The target was a bacterial phosphoglycerate mutase protein, possibly a single domain of it.

Target sequence: MFALYITHPQVRIDPTVPVPEWGLSEIGAARAQLAATRDWAGKLGLIVSSAERKAIETAEALATASGAAVEIIEATHENDRSATGFLAPPEFEKAADWFFAHPHESFKGWERAIDAQTRIVSEVEAVLSRHDPRAPIAFVGHGGVGTLLKCHLEGKPIARQGDQPAGGGNLFVFDLAKRVISCDWTPMENWQGWA

Starting antibody Fv: VH: QVQLQQPGAELVKPGASVKLSCKASGYIFPNYVIHWVKQRPGRGLEWIGRIAPAIGLVKYNEKFKSKATLTVDKPSSTAYMQLSSLTSEDSAVYYCARGDFIGGRPFLYWGQGTTLTVSS VL: QAVVTQESALTTSPGETVTLTCRSSTGAVTTVNNANWVQEKPDHLFTGLIGGTSNRAPGVPARFSGSLIGDKAALTITGAQTEDEAIYFCALRYDSLWVFGGGTKLTVL

A model of the two together, with the target as the first chain:
């Protein structure tokens, strides 16, 4: 059986509220809803989400197809960027490049990439250890920790090279038994499911 | 406050069709799945099916595929279940239910039920 | 076709701990079955208590808990009260489909 790691799609940016409270934009919600119409979405046995609103809304859309429970695990949150607050897109991209390039160092108080990787790997493996291996499982979360998890599953050093396409709402797939990636980042609404 | 309002009773003749309503209030109607459940005395509960209004996705219990049709009217926040070719076996109380996704609780809020009597 | 089986009736007393069970004909109940517990009180008053095996609904008293015990889903009432006298249904998910148990009538004397 397979596990999916799914990043939330486009969000409604609202500078008046904290980033974890941002919900999906109209475009993001539409992409999540389209993914929920796919056959694979109806076969999910469990959906695990971070506690951030955007991830929860993505998980809720997928749950409409399957009736799977949505389990919230706060420790699957994005790398902690709270030390800098909101960064405009060009500044954020520079920060993200540095974060991945210097995994053992903190960018201006951000969680280190190596610490974020250890955290997401530990939480995913803990869930998988208690999960029924006869059913597919989806982890709905964030691009930063998602790319870190992917690096770990591939046995590669932490790097941004394997990061998802722009816009979010992408998934990668790995085998539950072998922990081997079988599908690299693909827009969730375009994935046809496993054979 | 989530509320699901159903008519208390419907009386219909065998062979007819009926359209049962479930008017939702207190939440954003298209965002949540509506389930339909049948209760006969001594027979427990039977899940009929569900509809996801935002995406138009409907799923039926196989036993009810030829009996029930689930629809919604988004502007009035109302879900409907049409039952066709009625027989005495269709006499029951019919509920709509709405859940939430966090914690996997699809049967959290219930309507008060509509008592359908199929009688000549 | 899956069959979900519950005790037909149980009797308890105020203050006692009682456990209701929910068995699947297809095998062991797991988190994938997304076990739900629903309470029916007189005059068709239905309330969802627990979903996702163990996730208590808002406003449901803490004395209600859900779990997996052996091959079954379980609803435990720790310190039963007279107001807990009701019929309790479990529902199990099979893919995108749901099957209810026959219900357990709980009497609190």
């Amino acid at each position: 059986m397979f596990a999916l790691y799914i990043t939330h799609p486009q969000v409604r940016i609202d500078p008046t509220v904290p980033v974890p409270e941002w919900g999906l934009s109209e475009i993001g919600a539409a992409r999540a809803q389209l993914a929920a119409t796919r056959d694979w979405a109806g076969k999910l046995g469990l959906i695990v989400s971070s506690a951030e609103r955007k991830a929860i809304e993505t998980a809720e859309a997928l749950a409409t197809a399957s009736g799977a429970a949505v389990e919230i695990i706060e420790a699957t949150h994005e790398n902690d960027r709270s030390a800098t607050g909101f960064l405009a897109p060009p500044e954020f991209e520079k920060a993200a490049d540095w974060f991945f390039a210097h995994p053992h160092e903190s960018f201006k108080g951000w969680e280190r990439a190596i610490d974020a990787q250890t955290r997401i790997v530990s939480e995913v493996e803990a869930v998988l250890s208690r999960h029924d291996p006869r059913a597919p499982i989806a982890f709905v979360g964030h691009g930063g920790v998602g790319t870190l998890l992917k690096c770990h599953l591939e046995g590669k050093p932490i790097a941004r090279q394997g990061d998802q396409p722009a816009g979010g709402g992408n998934l990668f797939v790995f085998d539950l038994a072998k922990r081997v990636i079988s599908c690299d980042w693909t827009p969730m609404e375009n994935w046809q499911g496993w054979a | 406050q989530v509320q699901l309002q159903q008519p208390g009773a419907e009386l219909v003749k065998p062979g007819a069709s009926v359209k049962l309503s479930c008017k939702a209030s207190g939440y954003i109607f298209p965002n949540y799945v509506i389930h339909w459940v049948k209760q006969r005395p001594g027979r427990g509960l039977e899940w009929i099916g569900r509809i996801a209004p935002a995406i138009g996705l409907v799923k039926y219990n196989e036993k009810f595929k030829s009996k029930a049709t689930l629809t919604v009217d988004k502007p009035s926040s109302t879900a409907y279940m049409q039952l066709s070719s009625l027989t005495s076996e269709d006499s029951a109380v019919y509920y709509c239910a709405r859940g939430d996704f966090i914690g996997g609780r699809p049967f959290l809020y219930w309507g008060q039920g509509t008592t359908l009597t199929v009688s000549s | 076709q899956a069959v979900v089986t519950q005790e037909s009736a149980l009797t308890t007393s105020p203050g006692e701990t009682v456990t209701l069970t929910c068995r699947s004909s297809t095998g062991a109940v797991t988190t994938v079955n997304n076990a739900n517990w629903v309470q029916e009180k007189p005059d068709h008053l239905f309330t969802g208590l627990i979903g996702g095996t163990s996730n208590r609904a808002p406003g449901v008293p803490a004395r209600f808990s859900g779990s997996l015990i052996g091959d079954k889903a379980a609803l435990t009432i720790t310190g039963a009260q007279t107001e807990d006298e009701a019929i309790y249904f479990c529902a199990l998910r099979y893919d995108s489909l749901w099957v209810f148990g026959g219900g357990t009538k709980l009497t609190v004397l």

The site centred on a helix carrying E60 to S66, the G67–A69 loop and the strand holding V70 and I72, flanked by Q33 and L44. Binder residues are marked VH or VL and numbered sequentially along each chain; unmarked residues are the target's. All structures and binding outcomes here were computed, not measured.

## Mutant 1: VH V33I + VL G52R

VH V33 rested on T64, and VL G52 grazed A69. The mutant fell far behind the starting design in the prediction. No reliable pose emerged, perhaps because one or both larger side chains lacked room.

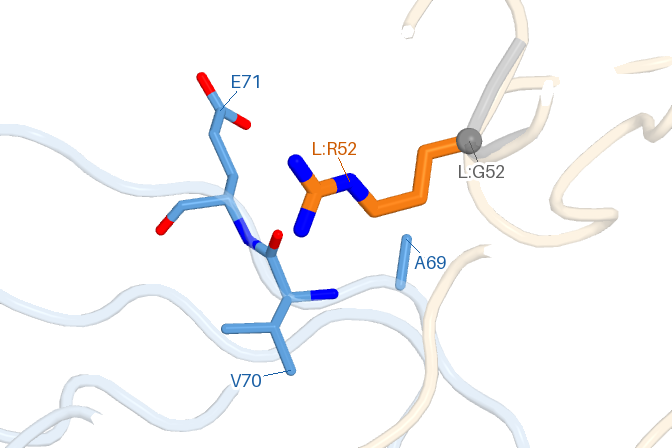
VL G52R overlaid on the earlier pose near A69, V70 and E71, with the old side chain gray, the new orange and target residues blue. Dashes in these pictures mark polar contacts in a single prediction; only those that persist from model to model count as bonds in the text.

## Mutant 2: VH F101H + VL W98H

VH F101 packed against E60, A63 and T64, while VL W98 brushed G67. This pair greatly outperformed the start in silico and became the incumbent.

VH H101 kept A63 and T64 and added backbone hydrogen bonding with V70, while VH I102 picked up E60. VL H98 had no stable contact, and VL N34 lost its bond to G67. A smaller ring may have seated CDR-H3 better against the strand, though neither substitution was isolated.

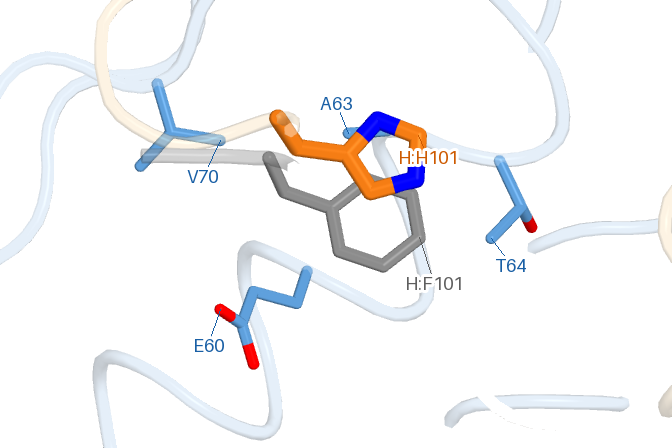
VH F101H with E60, A63, T64 and V70.

## Mutant 3: VH R50S + VL N34S

VH R50 hydrogen-bonded to the A65 backbone, and VL N34 lightly touched G67 and A69. Together the substitutions were predicted to impair binding severely. Neither serine held a contact, probably for lack of reach, but which change mattered was unclear.

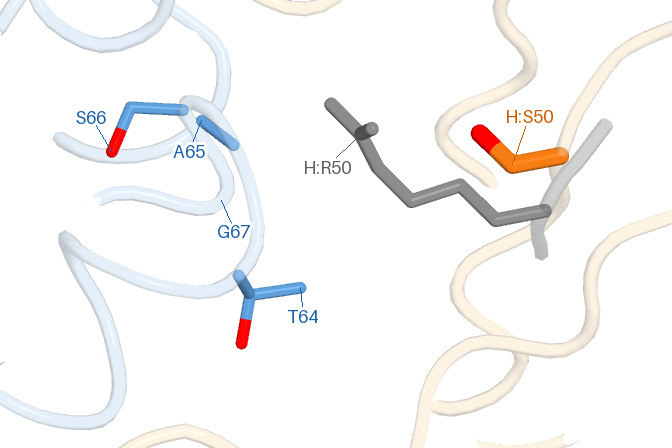
VH R50S beside T64, A65, S66 and G67.

## Mutant 4: VH A54G + VH G103D + VL R93Y

VH A54 skimmed Q33, and VH G103 bonded backbone to backbone with V70. VL R93 hydrogen-bonded to the L44 and S66 backbones and lay against G67 and A68.

The mutant underperformed badly in silico and had no credible pose. Tyrosine cannot reproduce arginine's spread of hydrogen-bond donors, and aspartate may have strained CDR-H3; either could have contributed.

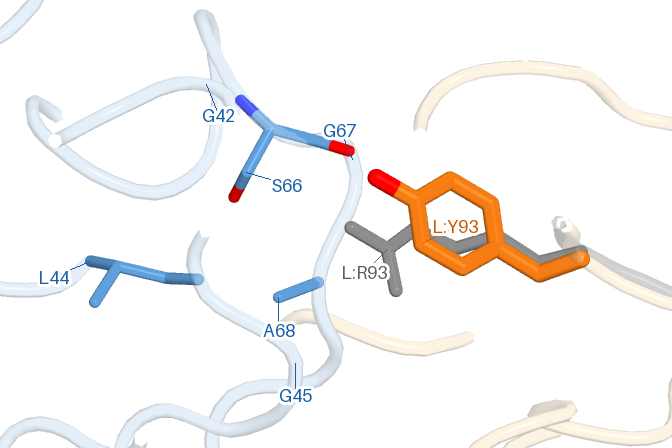
VL R93Y overlaid on the earlier pose near L44, S66, G67 and A68.

## Mutant 5: VL N34L + VL R93H

VL N34 sat at the edge of G67 and A69, while VL R93 bridged the L44 and S66 backbones. The prediction put this mutant far behind the incumbent. Its placement was uncertain, but histidine was plausibly too short for that bridge, and leucine's side chain cannot hydrogen-bond.

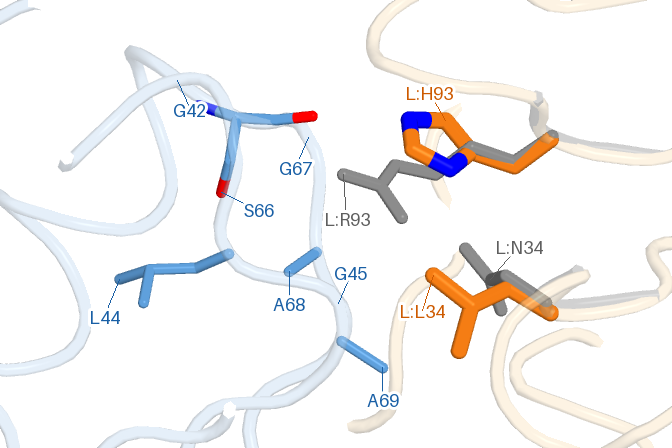
VL R93H and VL N34L overlaid on the earlier pose near L44, S66, G67 and A69.

## Mutant 6: VH H101Y + VH I102S

VH H101 touched A63 and T64 and bonded to V70; VH I102 covered E60, V70 and I72. Binding was predicted to be greatly impaired. No dependable pose formed, possibly because a larger ring and reduced nonpolar packing together unsettled CDR-H3.

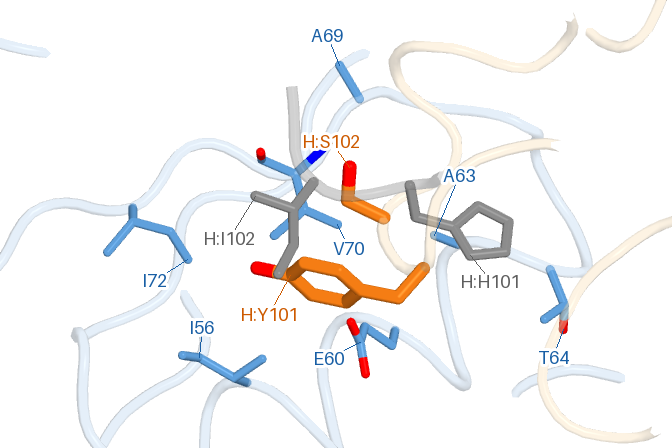
VH H101Y and VH I102S overlaid on the earlier pose near E60, T64, V70 and I72.

## Mutant 7: VH I102V + VL H98F

VH I102 lay across E60, V70 and I72, whereas VL H98 had no lasting contact. The mutant came out ahead in the prediction and took over as incumbent.

VH V102 kept the same partners, and VL F98 packed on G67, whose lack of a side chain lets a ring approach closely. VH H101 gained E60, and VL N34 regained its bond to the G67 backbone. The two substitutions may have allowed a snugger fit.

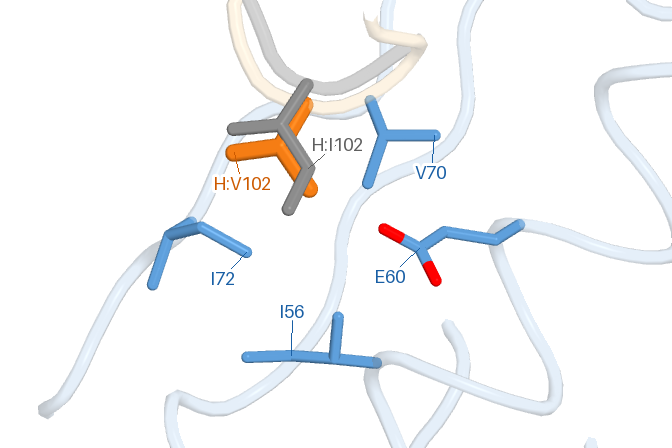
VH I102V with I56, E60, V70 and I72.

## Mutant 8: VH H101F + VH V102S

VH H101 contacted E60, A63, T64 and V70, and VH V102 contacted E60, V70 and I72. The mutant roughly matched the incumbent in silico and was not kept.

VH F101 moved along the helix to R53, I56, E57 and E60, while VH S102 made a backbone hydrogen bond to E60. These new contacts may have offset the lost ones.

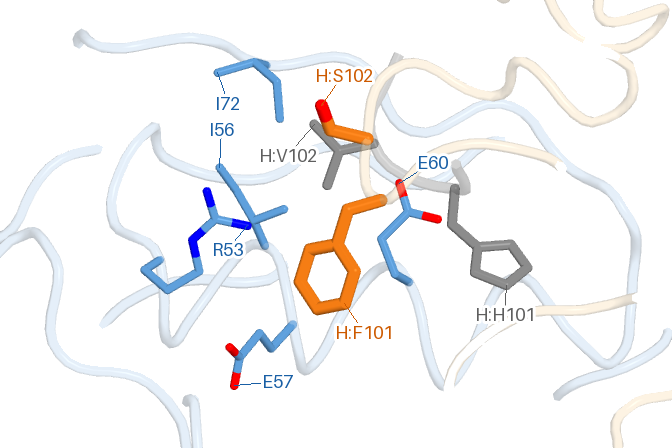
VH H101F and VH V102S near R53, I56, E57 and E60, with the old binder overlaid on the new pose.

## Mutant 9: VL G52A + VL S96L

VL G52 just reached A69, and VL S96 sat against S66. The pair finished well behind in the prediction, by a large margin. VL A52 still grazed A69, and VL L96 touched G42 as well as S66, so the contacts did not explain the drop.

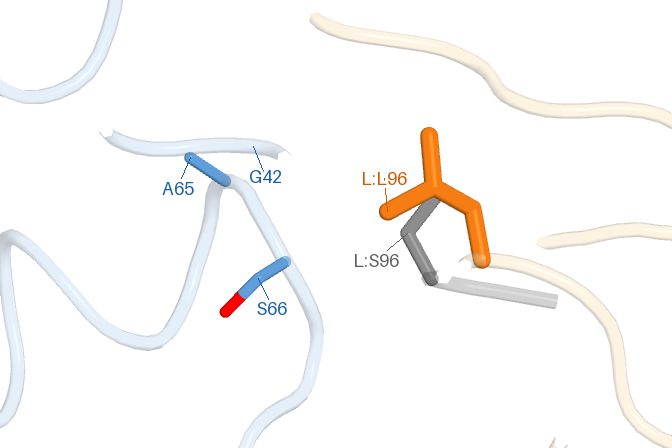
VL S96L with G42, A65 and S66.

## Mutant 10: VH L57A + VH G104A

VH L57 packed against A65, and VH G104 brushed A69 and V70. In silico, the mutant heavily underperformed the incumbent.

VH A57 no longer held A65. VH A104 kept its light contacts, but VH H101 lost A63, T64 and its V70 bond. Replacing a flexible glycine may have reshaped CDR-H3, although the shortened leucine could also have been responsible.

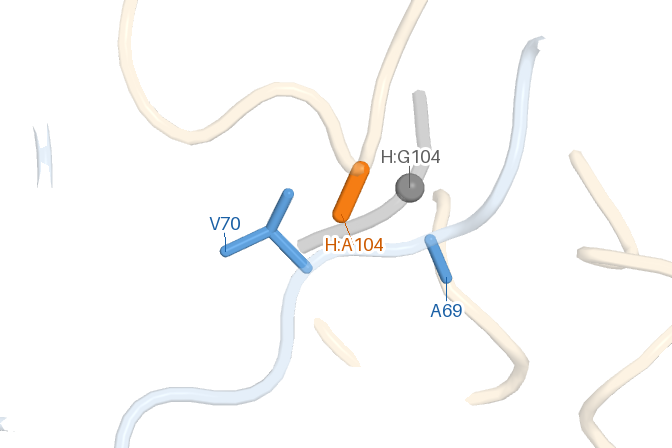
VH G104A beside A69 and V70.

## Mutant 11: VH R50G + VH R105Y + VH P106V

VH R50 bonded to the A65 backbone; VH R105 and VH P106 had no persistent target contact. The trio was predicted to improve binding and became the incumbent.

VH G50 and VH Y105 made no stable contact, VH V106 grazed G67, and VH D100 came near the similarly charged E60. None of this explained the gain, which may have reflected loop shape. The VH R50 bond was evidently dispensable in this combination.

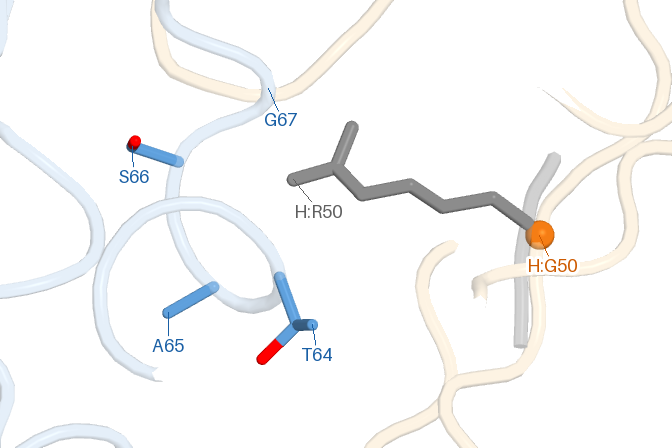
VH R50G beside T64, A65, S66 and G67.

## Mutant 12: VH H101Y + VL V32S + VL D95N

VH H101 engaged E60, A63, T64 and V70. VL V32 nestled against G45, D132 and A135, and VL D95 skimmed G42. The prediction left this mutant far behind.

VH Y101 landed on P15, V19 and F86, away from the original site. VL N95 brushed V17, and VL S32 lacked a steady partner. Disturbing packing on both chains probably dislodged the Fv.

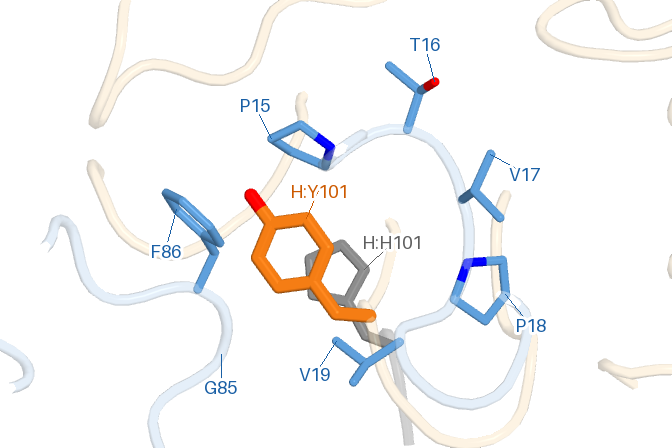
VH H101Y near P15, V19 and F86, with the old binder overlaid on the new pose.

## Mutant 13: VH V33I + VL R93S

VH V33 packed on T64, while VL R93 tied together the L44 and S66 backbones. Predicted binding was sharply impaired.

VH I33 only grazed T64, and VL S93 only grazed S66 and G67. Losing arginine's hydrogen bonds was a likely cause, and a new backbone bond from VL S96 to S66 apparently could not compensate.

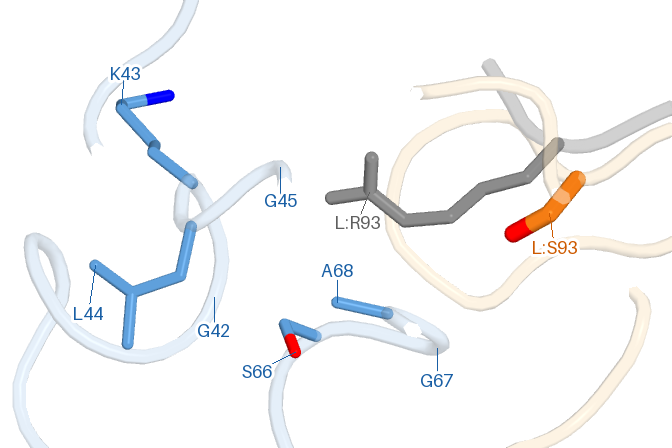
VL R93S with L44, S66, G67 and A68.

## Mutant 14: VH V102S + VL V32T

VH V102 rested on E60, V70 and I72, and VL V32 on G45, D132 and A135. The mutant greatly underperformed in silico.

The pose shifted: VH S102 bonded to the V70 and I72 backbones, but VL T32 lost its hold, as did VH V33 on T64 and VH L57 on A65. Since VH S102 had been tolerated in mutant 8, the added polarity at VL 32 may have mattered.

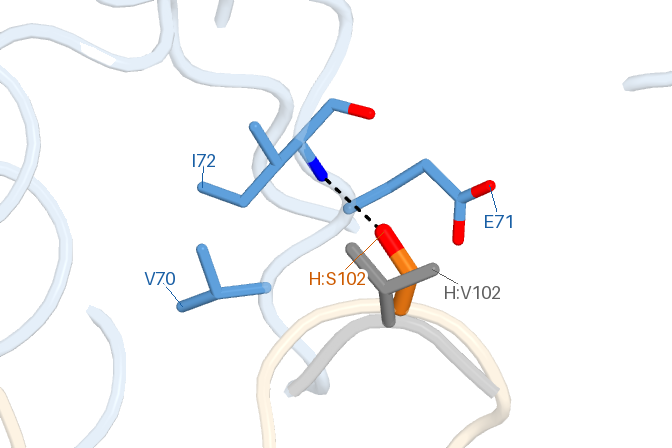
VH V102S near V70, E71 and I72, with the old binder overlaid on the new pose.

## Mutant 15: VH A52K + VL R93E

VH A52 lightly touched T64, and VL R93 bonded to the L44 and S66 backbones. This pair trailed far behind in the prediction, with no trustworthy pose. Glutamate cannot donate hydrogen bonds to backbone carbonyls, and lysine may have crowded the helix.

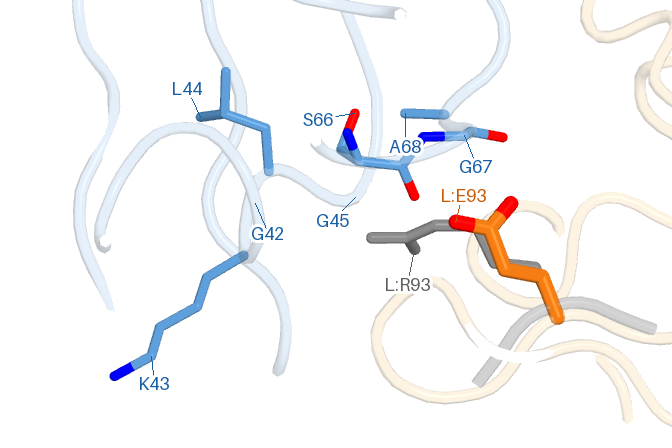
VL R93E overlaid on the earlier pose near L44, S66, G67 and A68.

## Mutant 16: VH I55V + VH L57R

VH I55 spanned Q33, A36 and T37, and VH L57 leaned on A65. The mutant underperformed the incumbent in silico.

VH V55 kept only Q33. VH R57 retained A65 and bonded to the A36 backbone, but VL N34 and VL F98 lost G67, and VH H101 lost E60. The lost contacts seemingly outweighed the new bond.

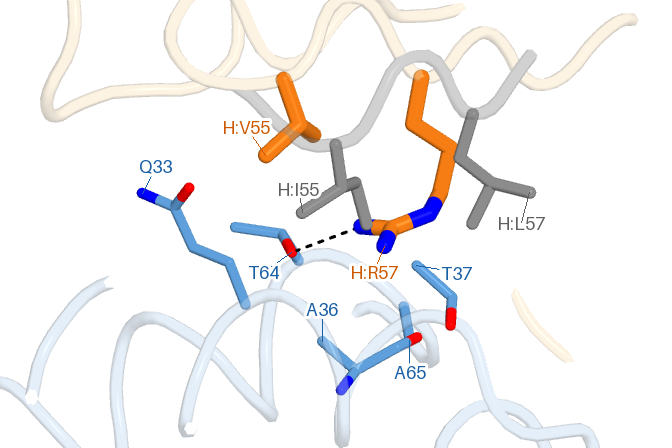
VH L57R and VH I55V with Q33, A36, T37 and A65.

## What the target wants

Mutant 11 was the best overall, far ahead of the start in the prediction and with a confidently modelled interface. It carried VH R50G + F101H + I102V + R105Y + P106V and VL W98F.

Final sequence: VH: QVQLQQPGAELVKPGASVKLSCKASGYIFPNYVIHWVKQRPGRGLEWIGGIAPAIGLVKYNEKFKSKATLTVDKPSSTAYMQLSSLTSEDSAVYYCARGDHVGGYVFLYWGQGTTLTVSS VL: QAVVTQESALTTSPGETVTLTCRSSTGAVTTVNNANWVQEKPDHLFTGLIGGTSNRAPGVPARFSGSLIGDKAALTITGAQTEDEAIYFCALRYDSLFVFGGGTKLTVL

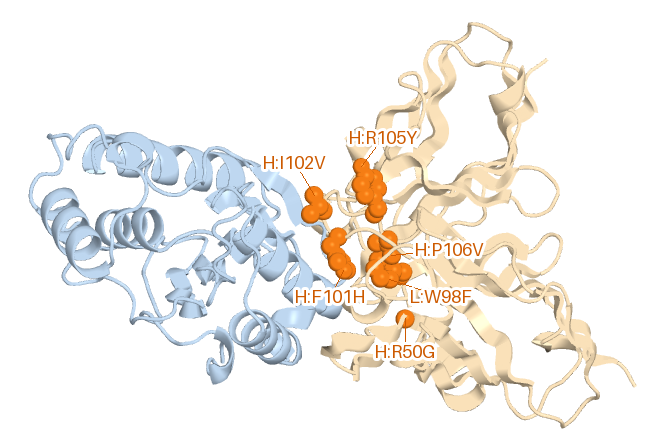
The final complex, with the target pale blue, the binder pale orange and side chains differing from the start as orange spheres.

The predictions favored pairing polar groups with exposed target backbone: VL R93 with L44 and S66, VL N34 with G67, and the backbones of VH H101 and VH G103 with V70. Around these, they favored aliphatic packing from VH V33 on T64, VH I55 on Q33, A36 and T37, VH L57 on A65, VH V102 on V70 and I72, and VL V32 on G45 and A135. Histidine suited VH 101 against the helix, and phenylalanine suited VL 98 over G67.

Disfavored designs replaced VL R93, made VL 32 polar, put tyrosine at VH 101, or enlarged VH V33, VH A52, VH G103, VH G104, VL G52 or VL S96. Because substitutions always came in groups, these preferences remain inferences, strongest for VL R93, where every replacement accompanied a large predicted loss.